# Side-chain choices in a minibinder for RuvC

A protein surface made of helices and loops presents a binder with mixed chemistry. Nonpolar side chains lie beside charges and exposed backbone groups, and covering the former can strip water from the latter. The target here was such a surface on the crossover junction endodeoxyribonuclease RuvC, from Bacteria candidate phyla, and the binder was a helical protein of 74 residues.

Target sequence: MRVLGIDPGTERTGYGIIETLTGQGCSSYKMIDYGCIVTSRELSLAQRLIIIRQNLTAIISQYHPDTASVEEIFFSKNMKTAISVSHARGVILLTMAEAGINVFEYTPLQVKSTVCGDGHASKVQIQKVVKLLLSLDHVPKPDDAADGLAIAICHIQTDKIRKLTDIHRK

Starting binder: HRKFTERNQLQFYYFRVVLEVLSSRYDNKEVKDLYAEYQDFYGKIGRNGLGVSYDEYRDLSNRYLRLIQKLLDQ

Here is the predicted structure of the unmutated complex.
Amino acid sequence: MRVLGIDPGTERTGYGIIETLTGQGCSSYKMIDYGCIVTSRELSLAQRLIIIRQNLTAIISQYHPDTASVEEIFFSKNMKTAISVSHARGVILLTMAEAGINVFEYTPLQVKSTVCGDGHASKVQIQKVVKLLLSLDHVPKPDDAADGLAIAICHIQTDKIRKLTDIHRK
Amino acid sequence: HRKFTERNQLQFYYFRVVLEVLSSRYDNKEVKDLYAEYQDFYGKIGRNGLGVSYDEYRDLSNRYLRLIQKLLDQ
């Protein structure tokens, strides 16, 4: 299963792509790619959203993810920031739907809990655990890309835990 | 006294999944040994359908956190 993790933002949208290899008596995560979609503040909102859609479409065409994992944004004291992030999320969800890719959404608390086992984990702790789980030589850069990878791991971990709990609940 | 709750069970599963990945990826005896103990505890949950010891869960959780911190400090 190949998961595209996305950290939404109008100016900066982080992404990470992870493939899970299971079903042969081992579980492993393979980092496929990661990056950040950057749009200039000098562009209109509409132009920035077009760039996000174009870049996501190219990523989908190149890597063919089975599933998308998107961080949900809750509560902002800054209304303009919340509106801007919501526009980016709208374009992301539309792009995934047009490509026939199922989308799963996770809160920042869920990402921290599933990646670190601690809902109060710092950004540095999350990044170190991402490095450890993916067997990377260095913590991924930029931070937006590391967040995209963490969001992908969150979905993979949540899917595995669901299977474990289903076995016990039966 | 403390009970093994649904939240504790979810946290245990998070730790087990991480240990599974690390055990598969790294040739590390501490990881493999702790993962084996996690698998044994997981089997007790599935076999009995009954609550398990919170003290055993707490011991496994503390040992996980110490091992992860040790690995992260390397």

All structures and binding effects were computed rather than measured, and may be mistaken. Each step mutated the template, meaning the best design up to that point, and was compared with it.

## Binder helices 1 and 2

Step 1 made Y13L+L22I in helix 1. The starting binder could not be placed reliably on the target, so neither original residue had known partners. The pair was predicted to destabilize the complex and was dropped. The variant's position was also uncertain, leaving no way to tell whether the lost ring or the shifted branch point mattered.

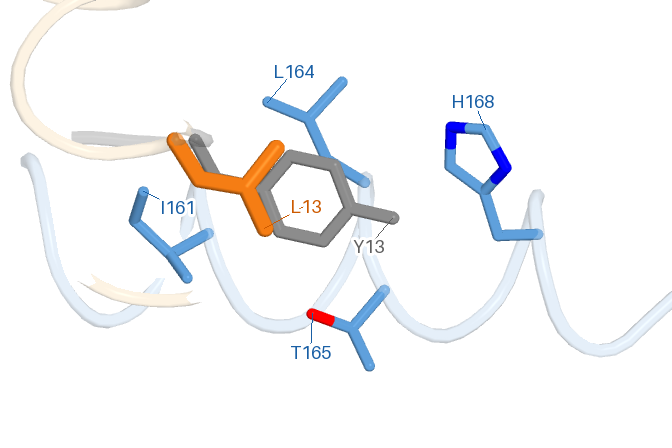
Y13L near target I161, L164, T165 and H168, with the old side chain in gray, the new one in orange and target residues in blue. Dashes in these pictures mark polar contacts in a single prediction; the description keeps to bonds found in a majority of the models.

Step 2, Y42L, replaced a helix 2 tyrosine whose contacts were likewise unknown. Predicted stability stayed about the same, and the starting design remained the template. Without a dependable binding arrangement, the result said little about this position.

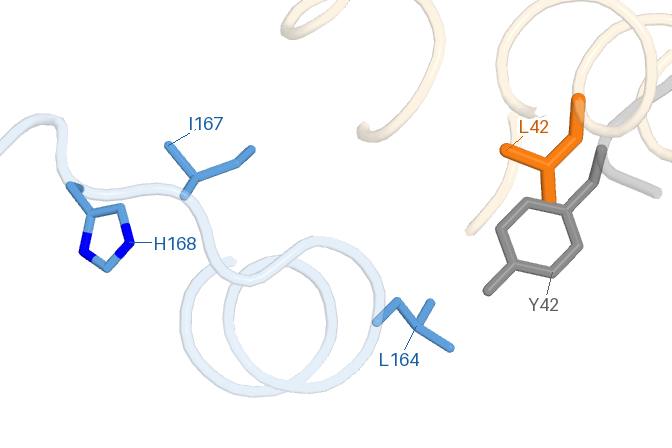
Y42L beside target L164, I167 and H168.

In step 3, E20R reversed a charge on helix 1, where the glutamate had no assignable partner. The mutation was predicted to destabilize the complex and was not kept. The model was again too uncertain to supply an explanation.

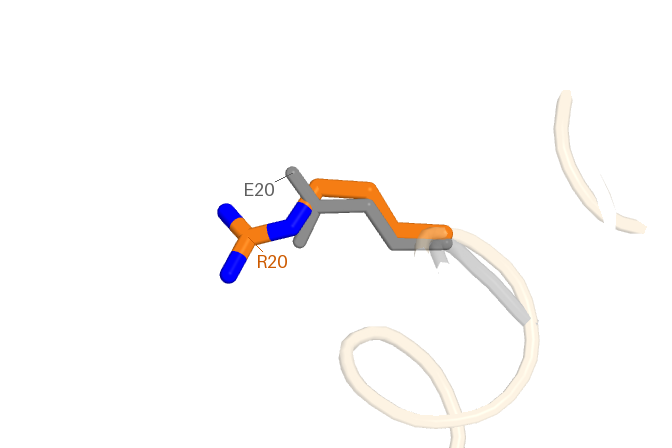
E20R with the old binder laid onto the new pose and no target residue near enough to draw.

Step 4 made G46R in helix 2, at a glycine with no established contacts. This was predicted to stabilize the complex greatly, and the variant became the template. The binder now had a defined position, although R46 only grazed target I167 and H168. So light a contact seemed too little to explain the gain. Glycine is unusually flexible and disfavors helices, so replacing it may have steadied helix 2.

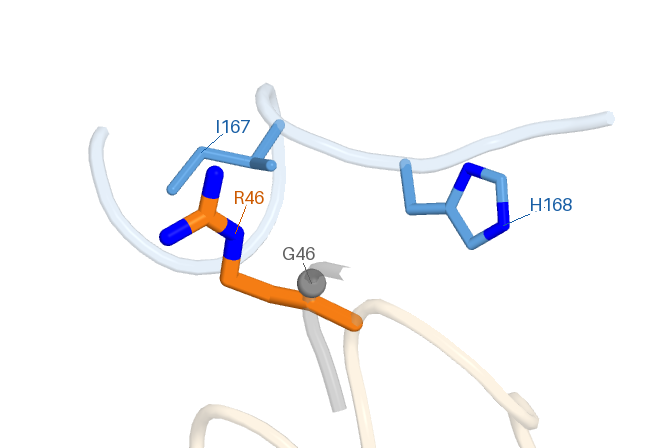
G46R beside target I167 and H168.

## The middle of helix 1

Step 5, V21R, changed a valine that rested against target Y29 and L133. The complex was predicted to be less stable, so valine stayed. R21 kept those contacts and added hydrogen bonds to the backbone of target S27 and L133. However, binder R25 lost its bonds to the backbone of target Y29 and L133, and binder Y26 lost its bond to target S135. The long, charged side chain probably made its bonds at its neighbors' expense.

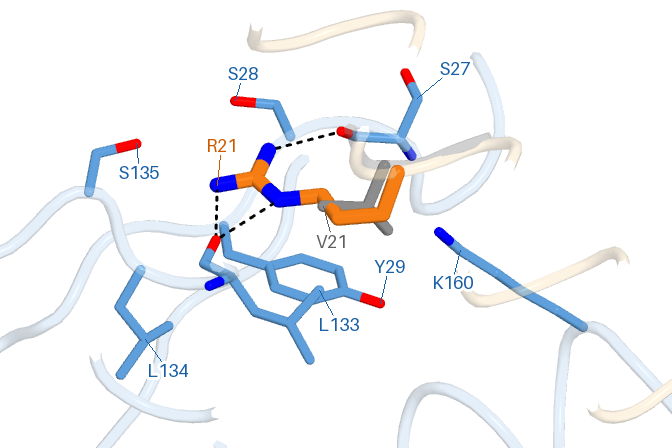
V21R among target S27, Y29, L133, S135 and K160.

V18T followed in step 6. The valine lay in light contact with target T114, V115, C116, G117, L133 and Q157. Threonine was predicted to destabilize the complex and was set aside. T18 hydrogen-bonded to target Q157, and binder Y14 gained contacts with target Q157 and T158. Meanwhile, binder Q11 lost its bond to target G117, and binder Y13 left target L164 and T165. Since threonine is shaped much like valine, the likely cost was a hydroxyl in an enclosed, largely nonpolar space.

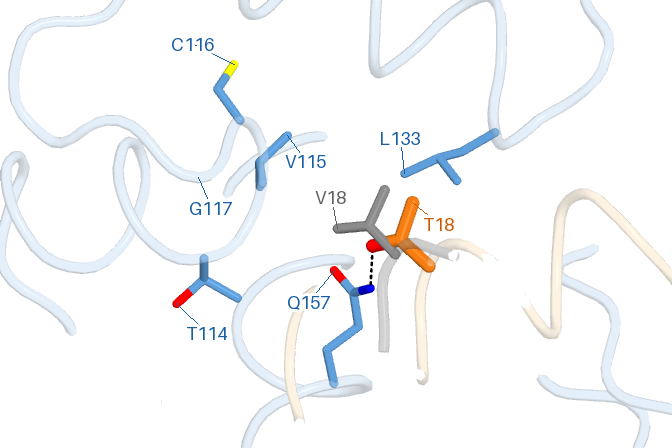
V18T with target T114, V115, C116, G117, L133 and Q157.

## Helix 3 and the target surface around V129 and G117

Step 7 introduced L72I in helix 3, where leucine lay against target K128 and V129. The mutation was predicted to stabilize the complex and joined G46R in the template. I72 retained both partners and also reached target Q125. Branching closer to the backbone apparently fitted this face of the target helix better, with no change in size or polarity.

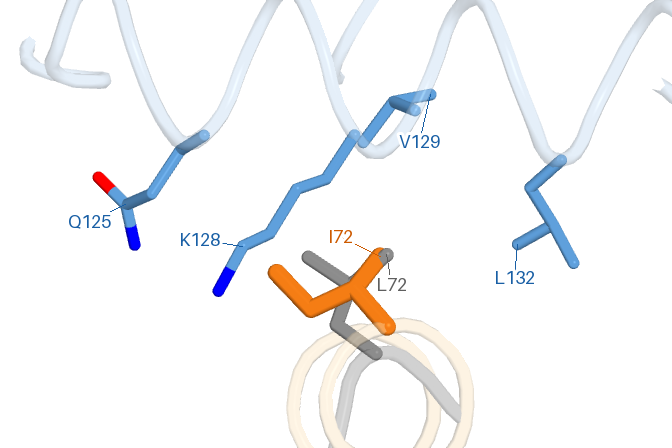
L72I beside target Q125, K128, V129 and L132.

Step 8 was F15L+I68V. Binder F15, in helix 1, covered target G117, while I68, in helix 3, sat against target V129. Together the mutations were predicted to destabilize the complex severely, and neither was kept. L15 still met G117, as binder Y64 now did, but V68 scarcely reached V129. Binder R16, V17 and E20 lost interactions with target L164, Q157 and S27, respectively. Shrinking both nonpolar side chains may have loosened the fit, though their effects could not be separated.

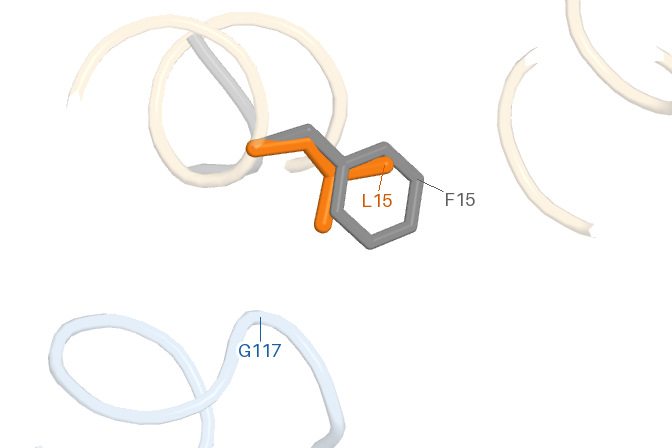
F15L beside target G117.

## The center and flanks of the interface

Step 9 tried V18L at the valine loosely surrounded by target T114 through G117, L133 and Q157. A large destabilization was predicted, and the template kept valine. L18 pressed more closely on target V115, C116 and L133, but hydrogen bonds disappeared between the binder V17 backbone and target Q157, and between binder Y64 and the target C116 backbone. The extra bulk probably wedged the surfaces apart. Together with V18T, this suggested a space suited to something both small and nonpolar.

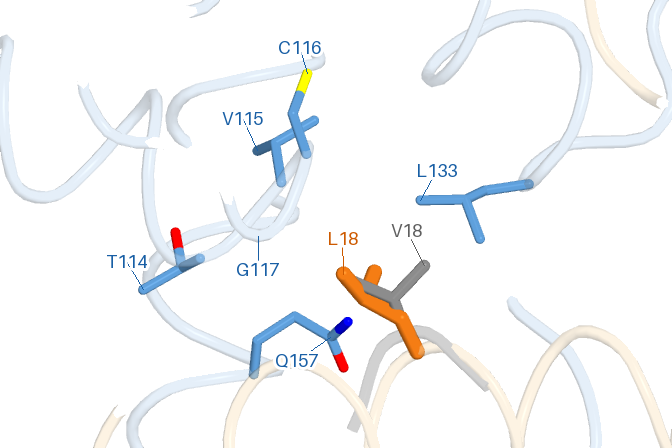
V18L with target T114, V115, C116, G117, L133 and Q157.

In step 10, S24R replaced a serine that hydrogen-bonded to the backbone of target S27. It was predicted to destabilize the complex strongly and was discarded. R24 leaned on target C26 instead of making that bond. Farther along the helix, binder Y13 and R16 lost contact with target L164, and V17 lost its bond to target Q157. Accommodating a long side chain beside this loop may have shifted the whole helix.

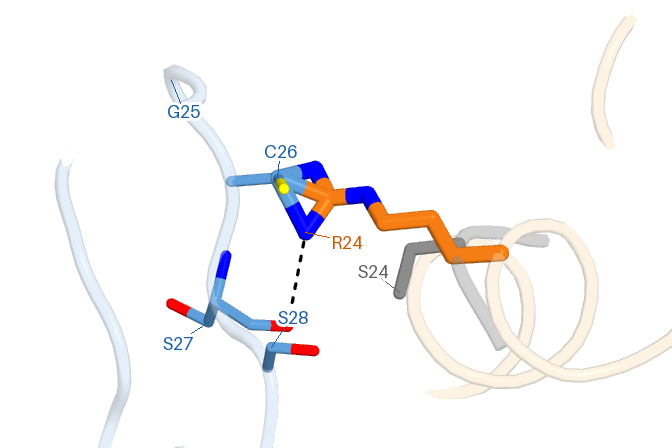
S24R beside target G25, C26, S27 and S28.

Step 11 made Y42R in helix 2. In this template the tyrosine lay against target L164 and hydrogen-bonded to its backbone. The predicted complex was much less stable, so tyrosine was retained. R42 bonded to target H168 and gave up L164, as did binder Y13 and R16. Binder Y14 also left target S113, although Q11 gained packing against target G117. The tyrosine probably supported a cluster around L164, a role that Y42L may have failed to reveal while the binder lacked a defined position.

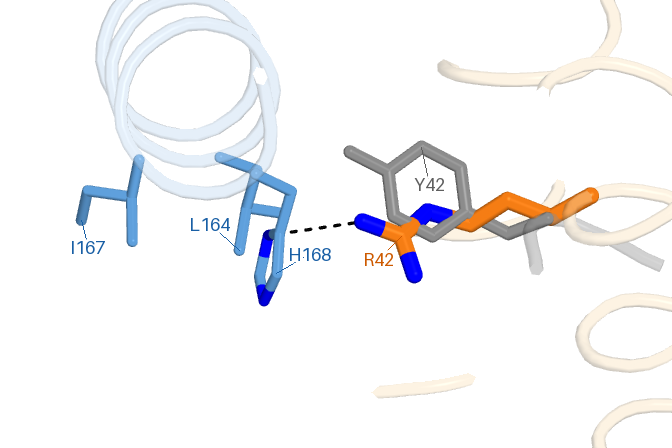
Y42R beside target L164, I167 and H168.

## Helix 1 against the target's loops and C-terminal helix

Step 12 made F15Q+R16F, at residues that contacted target G117 and L164, respectively. The pair was predicted to stabilize the complex, and both mutations entered the template. Q15 stayed against G117 and added a hydrogen bond to its backbone, while F16 lay on L164. Binder Y64 gained contact with G117, and binder Y13 lost contact with L164. An amide plausibly suited the exposed loop backbone, and an aromatic ring the leucine, but neither mutation was tested alone.

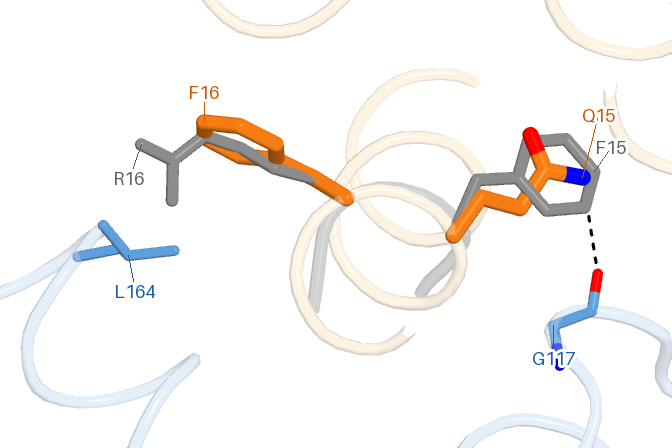
F15Q+R16F with target G117 and L164.

Step 13 was R25M. The arginine hydrogen-bonded to target S135 and to the backbone of target Y29 and L133, and it lay along L133 and L134. Predicted stability was essentially unchanged, so the template stood. M25 nestled against L133, L134 and S135 without those bonds. Binder V17, E20 and Y26 also lost interactions with target Q157, S27 and S135, respectively. Nonpolar contact may have compensated, but the contacts did not fully explain the tolerance.

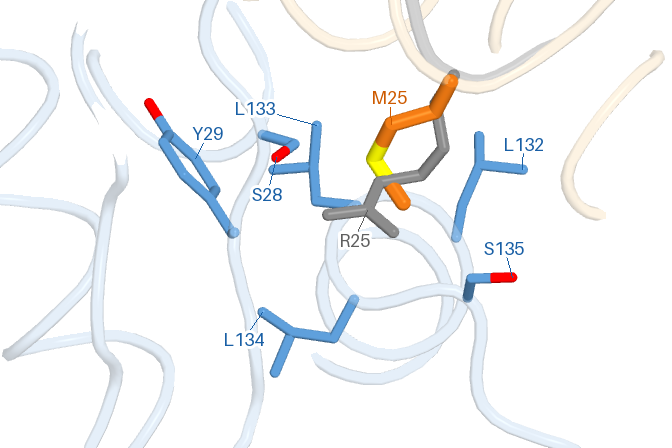
R25M among target Y29, L132, L133, L134 and S135.

In step 14, Q11E+S24N changed a glutamine bonded to the backbone of target G117 and a serine that by now only brushed target S27. The pair was predicted neither to stabilize nor to destabilize the complex appreciably, and was not adopted. E11 had no persistent target contact, consistent with a carboxylate being unable to donate a hydrogen bond. N24 remained at the fringe of S27, and binder R25 gained packing against target S135.

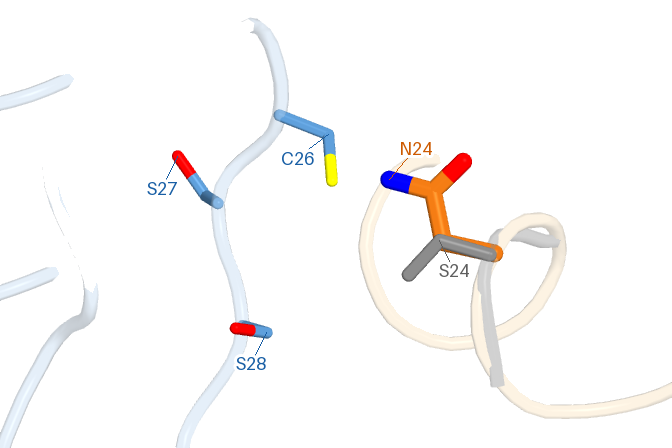
S24N from the paired mutations, beside target C26, S27 and S28.

Step 15 applied S24N alone, starting from the same faint contact with target S27. It made no clear difference to predicted stability, and serine stayed. Asparagine touched S27 just as lightly, suggesting room for a modest polar side chain where arginine had been disruptive. Comparison with step 14 also implied that the bond made by binder Q11 contributed little.

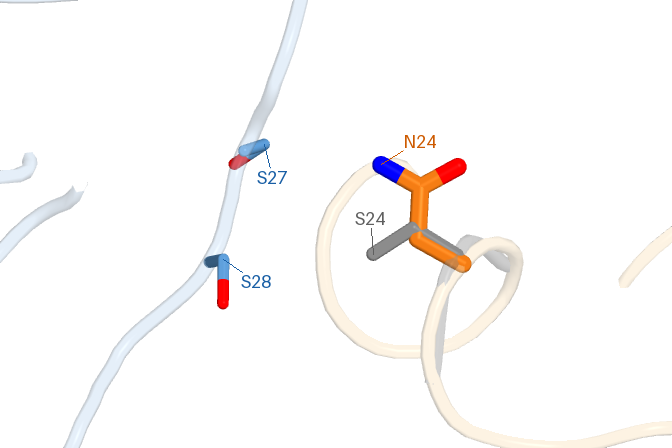
S24N beside target C26, S27 and S28.

Step 16 tested Y13L by itself, at a tyrosine resting on target I161 and T165. The complex was predicted to be about as stable as before, and the template was unchanged. L13 contacted target I161 and L164, while binder V21 gained contact with target S27. Either side chain seemed able to cover this nonpolar stretch. That cast some suspicion on L22I in step 1, although the templates differed.

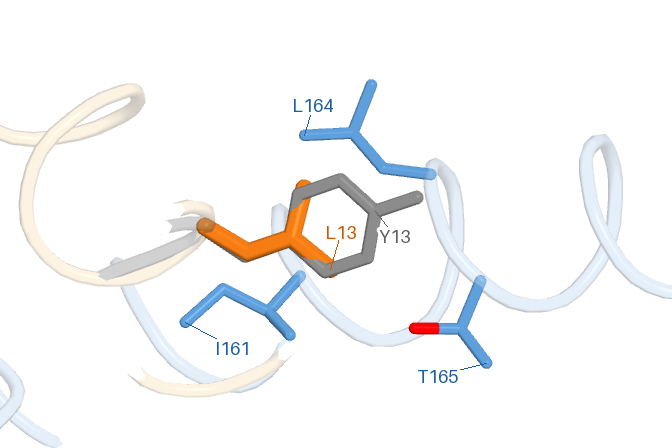
Y13L beside target I161, L164 and T165.

In step 17, R25K replaced the arginine that bonded to target Y29, L133 and S135 and lay along L133 and L134. The predicted effect was roughly neutral, and arginine remained. K25 kept only the packing against L133. As with methionine, losing the hydrogen bonds cost little, perhaps because water could satisfy the same target groups.

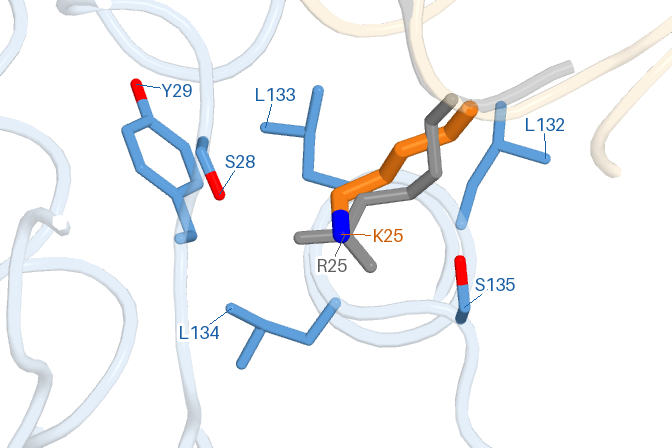
R25K among target Y29, L132, L133, L134 and S135.

## The whole interface

The best design carried F15Q+R16F+G46R+L72I. It had a confidently modelled interface and was predicted to form a far more stable complex than the starting binder.

Its sequence: HRKFTERNQLQFYYQFVVLEVLSSRYDNKEVKDLYAEYQDFYGKIRRNGLGVSYDEYRDLSNRYLRLIQKLIDQ

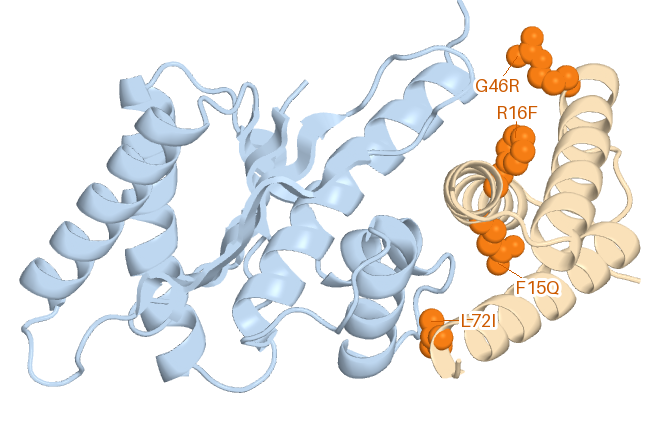
The whole final complex, with the target in pale blue, the binder in pale orange and side chains that differ from the start as orange spheres.

The predictions favored a largely nonpolar face on helix 1. Binder Y13, Y14, F16 and V17 covered the target helix bearing I161 and L164, while V21 and L22 met the patch formed by target Y29, L132 and L133. Polar groups bordered this face: binder Q15 and Y64 bonded to the backbone of target G117 and C116, E20 formed a salt bridge with target K160, and Y26 bonded to target L132 and S135. Q15 and F16 were supported only as a pair.

On helix 2, the models preferred tyrosine to arginine at position 42, against target L164, and arginine to glycine at 46, possibly for its helix-forming tendency. On helix 3, they favored isoleucine at 72, against target Q125, K128 and V129. Binder positions 11, 13 and 25 tolerated the alternatives tried in the best design.

The predictions favored valine at binder positions 18 and 21 and a compact polar residue at 24. They argued against added bulk or polarity at 18, arginine at 20, 21, 24 or 42, and shrinking the nonpolar residues at 15 and 68 together. A new hydrogen bond or closer packing at one residue was generally not favored when it disturbed the contacts along the rest of helix 1.